# Reshaping a nanobody interface against a putative Se/S carrier protein

The starting design was a 116-residue nanobody (VHH) directed at the putative Se/S carrier protein-like domain-containing protein from Caloramator. All structures and binding outcomes here came from computational prediction, and none was measured experimentally.

Target sequence, possibly a single domain: MNVLITFDSTNFAIQCEAVLKQQGIKGNIMPTPREITKSCGISIKIFHDDLEKVKELIKEGKIKVKRLYKFDENKIFEPIE

Starting nanobody: EVQLVESGGGQVETGGSLRLSCQASGSSFSDYEVAWFRQRPGKEREFVATINPSGSSPTYGSSVKGRFTISRDNAKSTVYLQMNSLKPEDTAVYYCYAFGWDSHSWGQGTQVTVSS

Computed backbone of the complex, before any changes:
Amino acid sequence: MNVLITFDSTNFAIQCEAVLKQQGIKGNIMPTPREITKSCGISIKIFHDDLEKVKELIKEGKIKVKRLYKFDENKIFEPIE
Amino acid sequence: EVQLVESGGGQVETGGSLRLSCQASGSSFSDYEVAWFRQRPGKEREFVATINPSGSSPTYGSSVKGRFTISRDNAKSTVYLQMNSLKPEDTAVYYCYAFGWDSHSWGQGTQVTVSS
């Protein structure tokens, strides 16, 4: 199970990737799925096990994200509330 | 809608250099951000580099930083990837990816093979 992080800009995506690396969290930059609109065309994939760490980074203001989605190999992206 | 064609791939020995080109046609290329992705044998596509519309802000994946340089020439509707100090693990199909807010386009890919 994976989490997709979407962004309002490429700068936010690149900054997020740098922060994740600093925190020892594996984050892979990937193209944003076509069904996710009104978003930057690049996104970051992380393992679901790292979701709570990422939420804490958002809460601390260290990364700025647009939305979080969970997904698996079926590529159905479900928003995380 | 923008159409993309990659070129400049080929075979090169370890330590060598190649320059890839991504030629755009169609609508306003200069409004798009552009990234290079690559797909190594048996692997998912991975991010290589990206560049903003003006060309002033290049960014690189950690495996290529310091060896590859992305640039663009908007007058020629072209993005380049200069690849230096090539390694066998750089062997992949390289894809150009142009993206705007809700518009995404992929090229067909160009093969790069780095031999020992």
């Amino acid at each position: 199970m994976n989490v997709l992080i979407t962004f309002d800009s490429t700068n936010f995506a690149i900054q997020c990737e740098a922060v994740l690396k600093q925190q020892g969290i594996k984050g892979n930059i990937m193209p944003t799925p076509r069904e996710i609109t009104k978003s930057c065309g690049i996104s970051i994939k992380i393992f679901h096990d790292d979701l709570e760490k990422v939420k804490e980074l958002i809460k601390e203001g260290k990364i700025k994200v647009k939305r979080l989605y969970k997904f698996d190999e079926n590529k159905i992206f479900e928003p995380i509330e | 809608e923008v159409q993309l064609v990659e070129s400049g791939g080929g075979q090169v020995e370890t330590g060598g250099s190649l320059r890839l080109s991504c030629q755009a046609s169609g609508s306003s290329f200069s409004d798009y951000e552009v990234a290079w992705f690559r797909q190594r044998p048996g692997k998912e596509r991975e991010f290589v580099a990206t560049i903003n519309p003006s060309g002033s802000s290049p960014t690189y994946g950690s495996s290529v930083k310091g060896r590859f340089t992305i640039s663009r020439d908007n007058a020629k509707s072209t993005v380049y990837l200069q690849m230096n100090s090539l390694k066998p693990e750089d062997t992949a199909v390289y894809y150009c990816y142009a993206f705007g807010w809700d518009s995404h386009s992929w090229g067909q890919g160009t093969q790069v093979t780095v031999s020992s």

Numbering runs sequentially along each chain rather than following an antibody scheme.

The nanobody sat with its framework against a target strand, F47 meeting the target's I29, F37 covering M30 and P31, and W106 touching P31. Framework E44 formed a salt bridge with target K45. On a target helix, T10 made a hydrogen bond with E33 of CDR1, and I14 touched T59 of CDR2. CDR3 lay along the target's loops around R34 and K38 to G41, reaching the strand residues P31 and I42.

## Candidate 1

Y97P, G100S and H104S, all in CDR3, lowered predicted affinity. Y97 had rested on target P31 and hydrogen-bonded to the G41 backbone, H104 had contacted T32, R34 and G41, and G100 had only grazed G41. The variant could not be placed reliably, so its new contacts were unknown. Losing both aromatic side chains may have left this surface poorly covered.

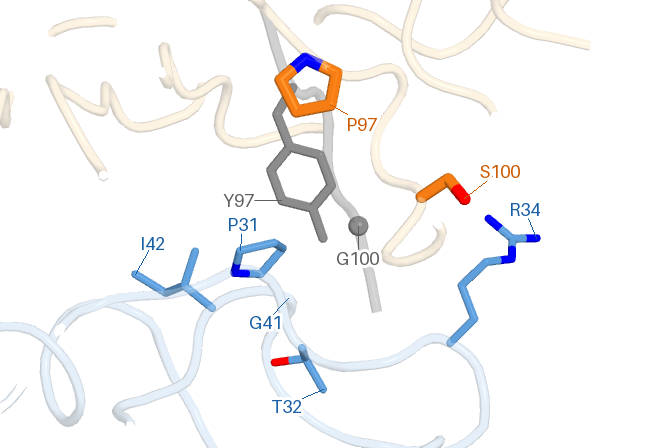
Y97P and G100S near target P31, G41 and I42, overlaid on the earlier pose, with old side chains gray, new ones orange and target residues blue. Here and below, any dashes link polar atoms that lie close in one sampled model; the text follows the consensus of the predictions, so the two can differ.

## Candidate 2

With Y97A, W101F and D102S, computed binding fell sharply. Besides removing the tyrosine ring, these changes shrank W101, which had lain against target K38 and S39, and replaced D102, a hydrogen-bond partner of the K38 backbone. No dependable binding mode emerged, and the loss could not be assigned to one change.

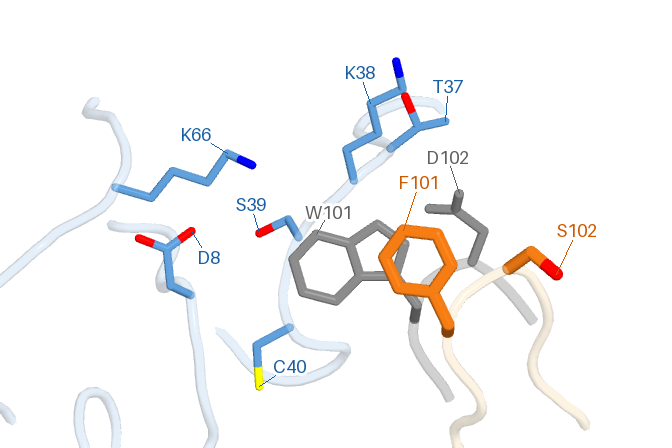
W101F and D102S beside target K38 and S39, overlaid on the earlier pose.

## Candidate 3

The pair F99I and G100V was expected to give a weaker binder. The flat ring of F99 had covered target G41 and I42. A glycine leaves its backbone exposed, which may suit a ring better than a branched side chain, and valine could also have stiffened CDR3. The variant's position was too uncertain to check either idea.

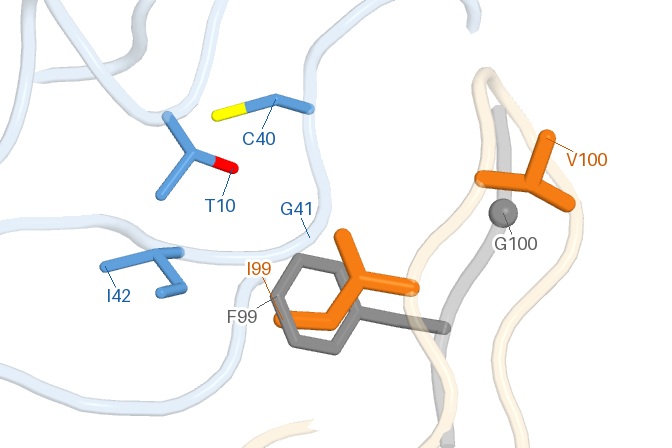
F99I and G100V near target C40, G41 and I42.

## Candidate 4

E33T, Y97V and F99T made the nanobody far less likely to bind, by the model. Short, branched residues replaced the hydrogen-bond partner of target T10 and both rings around G41. They probably lacked the reach of the originals, although no trustworthy complex was obtained.

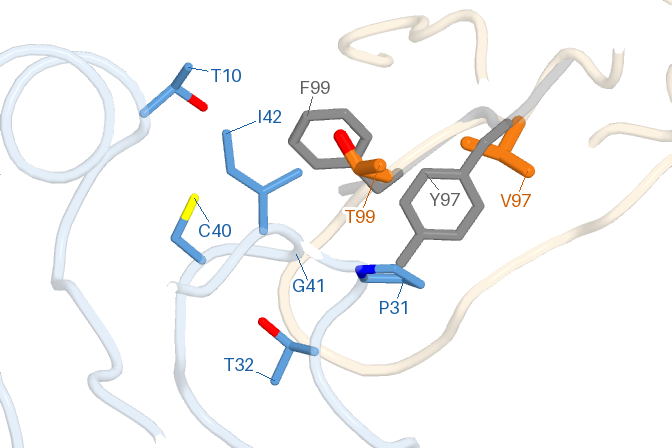
F99T and Y97V near target P31, G41 and I42, overlaid on the earlier pose.

## Candidate 5

Predicted affinity decreased with T50S, Y97F and D102E. T50 in CDR2 had only brushed target T10 and I14, and glutamate kept the charge of D102. Phenylalanine retained the ring at 97 but lacked the hydroxyl that presumably bonded to the G41 backbone. Even these conservative changes left the orientation unresolved.

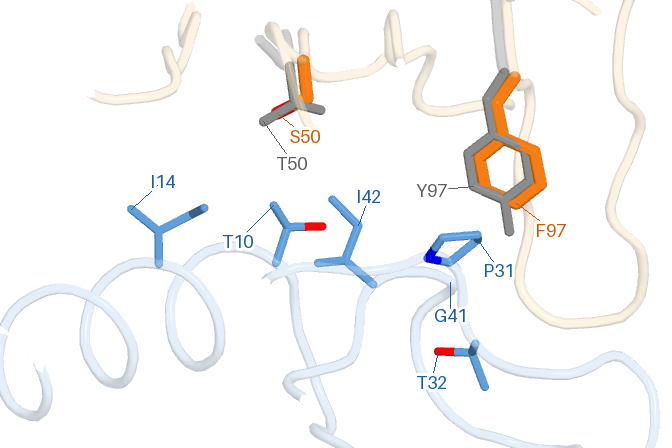
Y97F and T50S near target T10, I14, P31 and G41.

## Candidate 6

Combining Y97S with D102F drove computed binding steeply down. Serine's hydroxyl probably sat too close to the binder's backbone to reach target G41, and a phenylalanine side chain could not hydrogen-bond to K38. The model found no convincing placement.

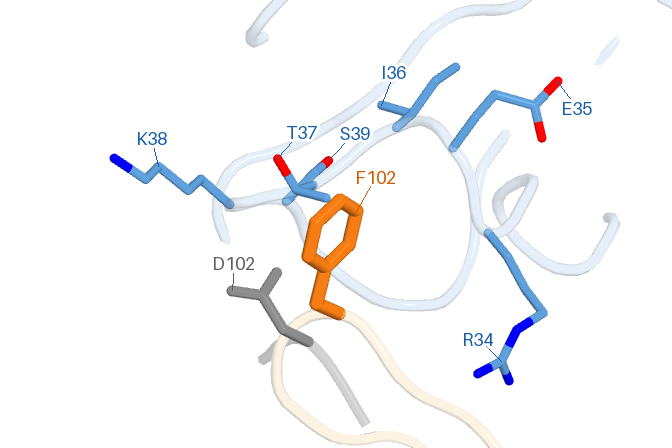
D102F near target R34, K38 and S39, overlaid on the earlier pose.

## Candidate 7

Y97N, F99N and G100S yielded a design less likely to bind, by the model. Small polar amides were plausibly poor substitutes for the rings that had covered target P31, G41 and I42. Again, the new contacts could not be established.

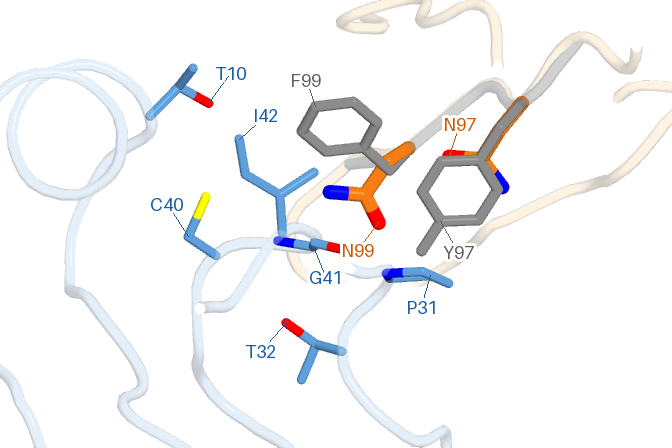
F99N and Y97N near target P31, G41 and I42, overlaid on the earlier pose.

## Candidate 8

For E33P, F99I and D102K, predicted affinity dropped. Proline removed the side chain bonded to target T10, isoleucine displaced the ring over G41, and lysine put a positive charge near K38. Any of these might have hurt, and the variant settled into no clear arrangement. The starting design remained the current lead.

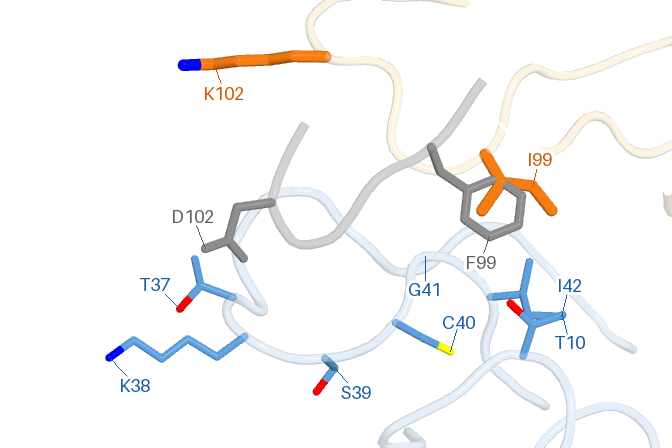
F99I and D102K near target K38, G41 and I42.

## Candidate 9

E33D, F99W and W101S raised predicted affinity. The shorter D33 kept the hydrogen bond to target T10 and also nestled against it. W99 still covered G41 and I42, but now reached C40 and T10 and hydrogen-bonded to the latter, suggesting room for a larger ring. S101 had no lasting contact, and D102 lost its bond to K38, so those interactions appeared dispensable here. All three changes were carried forward in the current lead.

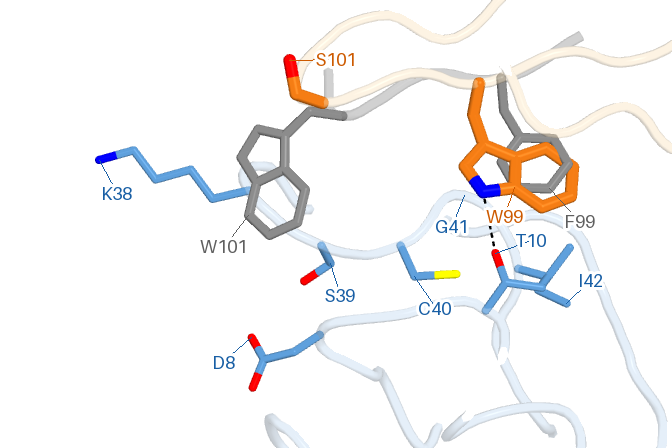
F99W and W101S near target T10, K38, S39, G41 and I42.

## Candidate 10

Adding S28T, D33E and H104D to the current lead gave a weaker predicted binder. Position 28 in CDR1 stayed clear of the target. D104 traded histidine's contact with target G41 for a salt bridge to R34, and E33 kept its hydrogen bond to T10 but fitted less closely. Meanwhile, Y97 lost its hold on G41 and W99 its bond to T10. The salt bridge apparently did not compensate.

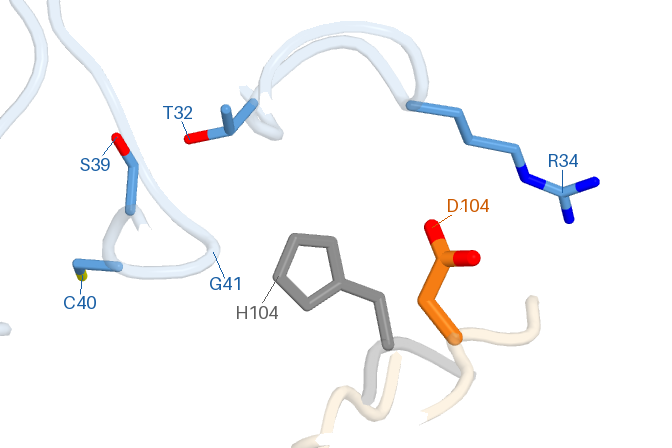
H104D near target R34 and G41.

## Candidate 11

Computed binding went down with D33L and T59M. L33 touched target T10 and I42 but could not supply aspartate's hydrogen bond, while M59 extended past I14 to E17. The nanobody shifted, and W99 came away from T10 and I42. The bulkier side chains may have pushed it out of a better fit.

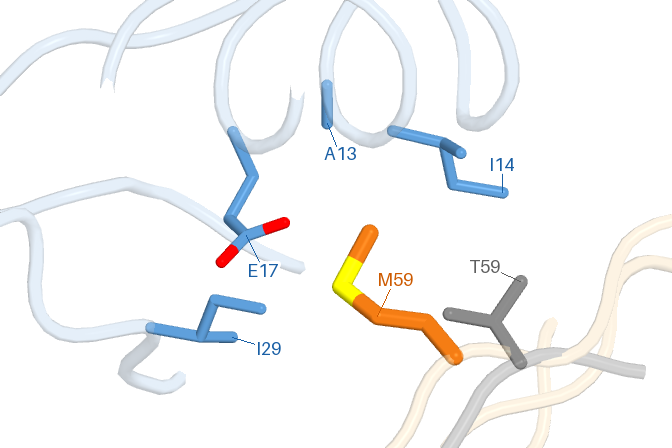
T59M near target I14 and E17.

## Candidate 12

T50V and N52I, both in CDR2, produced a large increase in predicted affinity. T50 had hardly met target I14, whereas the similarly shaped but nonpolar V50 sat against it. N52 had lacked a consistent partner, whereas I52 leaned on T10. Framework F37 also gained contact with I42. Hydrophobic side chains seemed to suit this helix face, though neither change was tried alone. The pair joined the current lead.

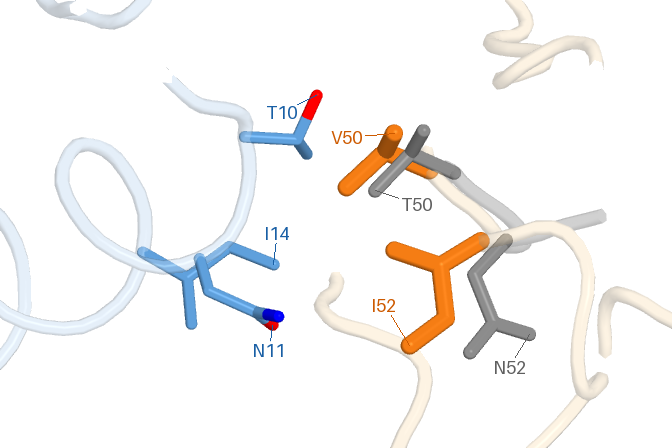
T50V and N52I near target T10, N11 and I14.

## Candidate 13

After D33S, I52H and Y97F, the design was expected to be a much weaker binder. The changes altered two partners of target T10 and removed the tyrosine hydroxyl near G41. Disturbing both sites at once may explain the loss, but no reliable structure was available to show it.

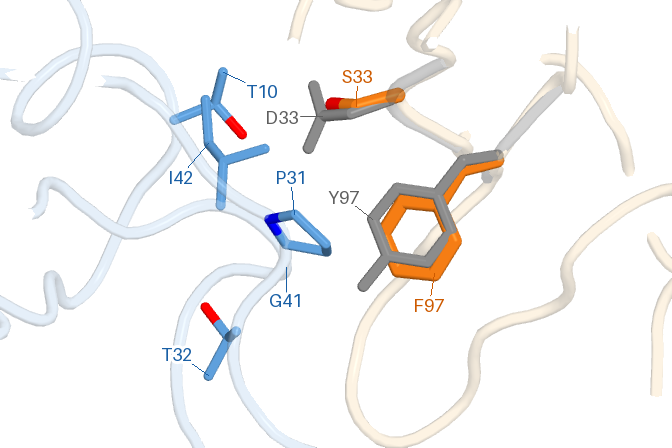
Y97F and D33S near target T10, P31 and G41, overlaid on the earlier pose.

## Candidate 14

S57N, T59A and H104A made the nanobody more likely to bind, by the model. In CDR2, N57 formed a hydrogen bond to target N11, which serine had not engaged, and the smaller A59 still touched I14. A104 gave up only histidine's glancing contacts with S39 and G41. The new bond may have helped, although W99 lost its own bond to T10 and D33 fitted less snugly there. This candidate became the current lead.

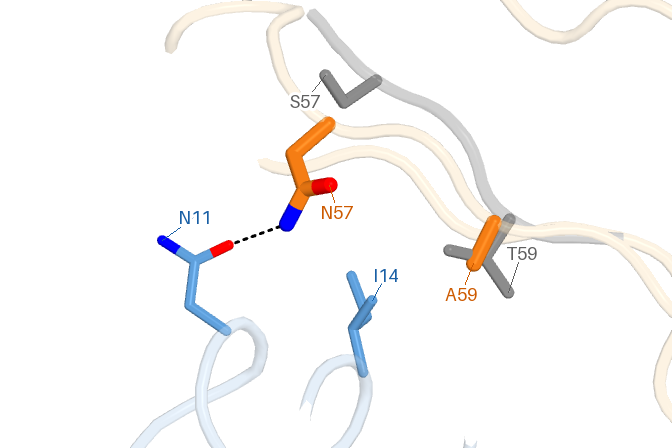
T59A and S57N near target N11 and I14.

## Candidate 15

V50I with A59I reduced predicted affinity. I59 kept contact with target I14, but I50 left it for I29 and I42. D33 and W99 recovered their lost interactions with T10, while N57 parted from N11 and F37 from I42. The extra bulk may have crowded the helix.

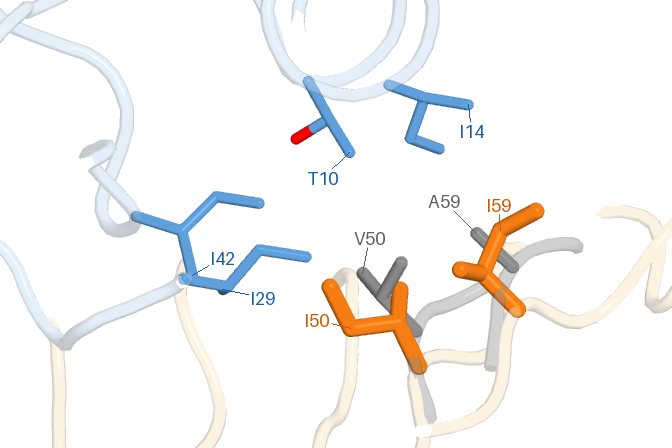
V50I and A59I near target I14, I29 and I42.

## Candidate 16

With V50I, I52V and N57L, computed binding declined. I50 touched target T10, I14 and I42, and V52 stayed on T10, but L57 had no stable partner in place of N11. F37 lost I42 and A59 lost I14. D33 and W99 again recovered their interactions with T10, which evidently did not ensure a better prediction.

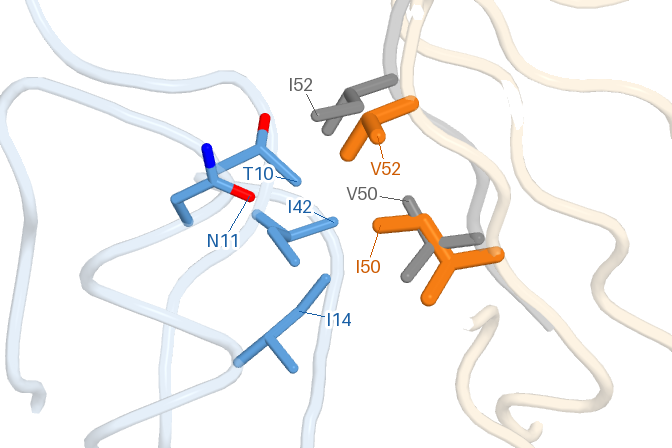
V50I and I52V near target T10, I14 and I42.

## The final design

Candidate 14 was the best overall, with a confidently modelled interface and far higher predicted affinity than the start. It carried E33D, T50V, N52I, S57N, T59A, F99W, W101S and H104A.

Final nanobody: EVQLVESGGGQVETGGSLRLSCQASGSSFSDYDVAWFRQRPGKEREFVAVIIPSGSNPAYGSSVKGRFTISRDNAKSTVYLQMNSLKPEDTAVYYCYAWGSDSASWGQGTQVTVSS

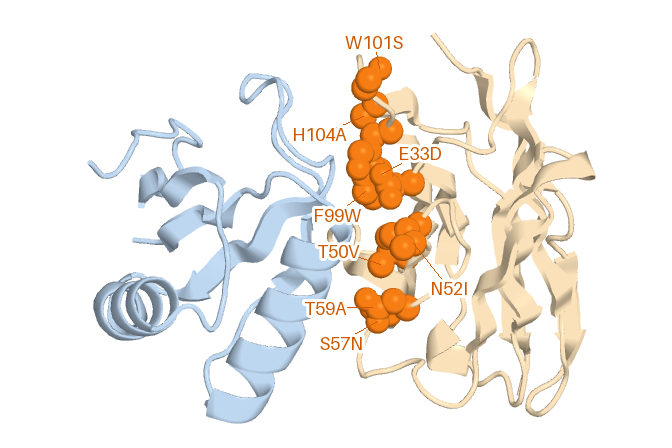
The whole final complex, with the target pale blue, the binder pale orange and side chains differing from the start as orange spheres.

## What this target wants from a binder

The predictions favored aromatic cover over the target's P31, G41 and I42. The binder's Y97 supplied a ring and a hydrogen bond to the G41 backbone, W99 spanned from T10 to I42, and framework F37, F47 and W106 covered the strand from I29 to P31.

On the target helix, they favored a close fit with well-placed polar partners: a short acid at binder position 33 and isoleucine at 52 for T10, asparagine at 57 for N11, and small nonpolar residues at 50 and 59 for I14. Large side chains at 101 and 104 appeared unnecessary.

The predictions disfavored replacing Y97, losing the ring at 99, or enlarging V50 or position 59. Because changes always came in groups, these preferences remain inferences from combinations.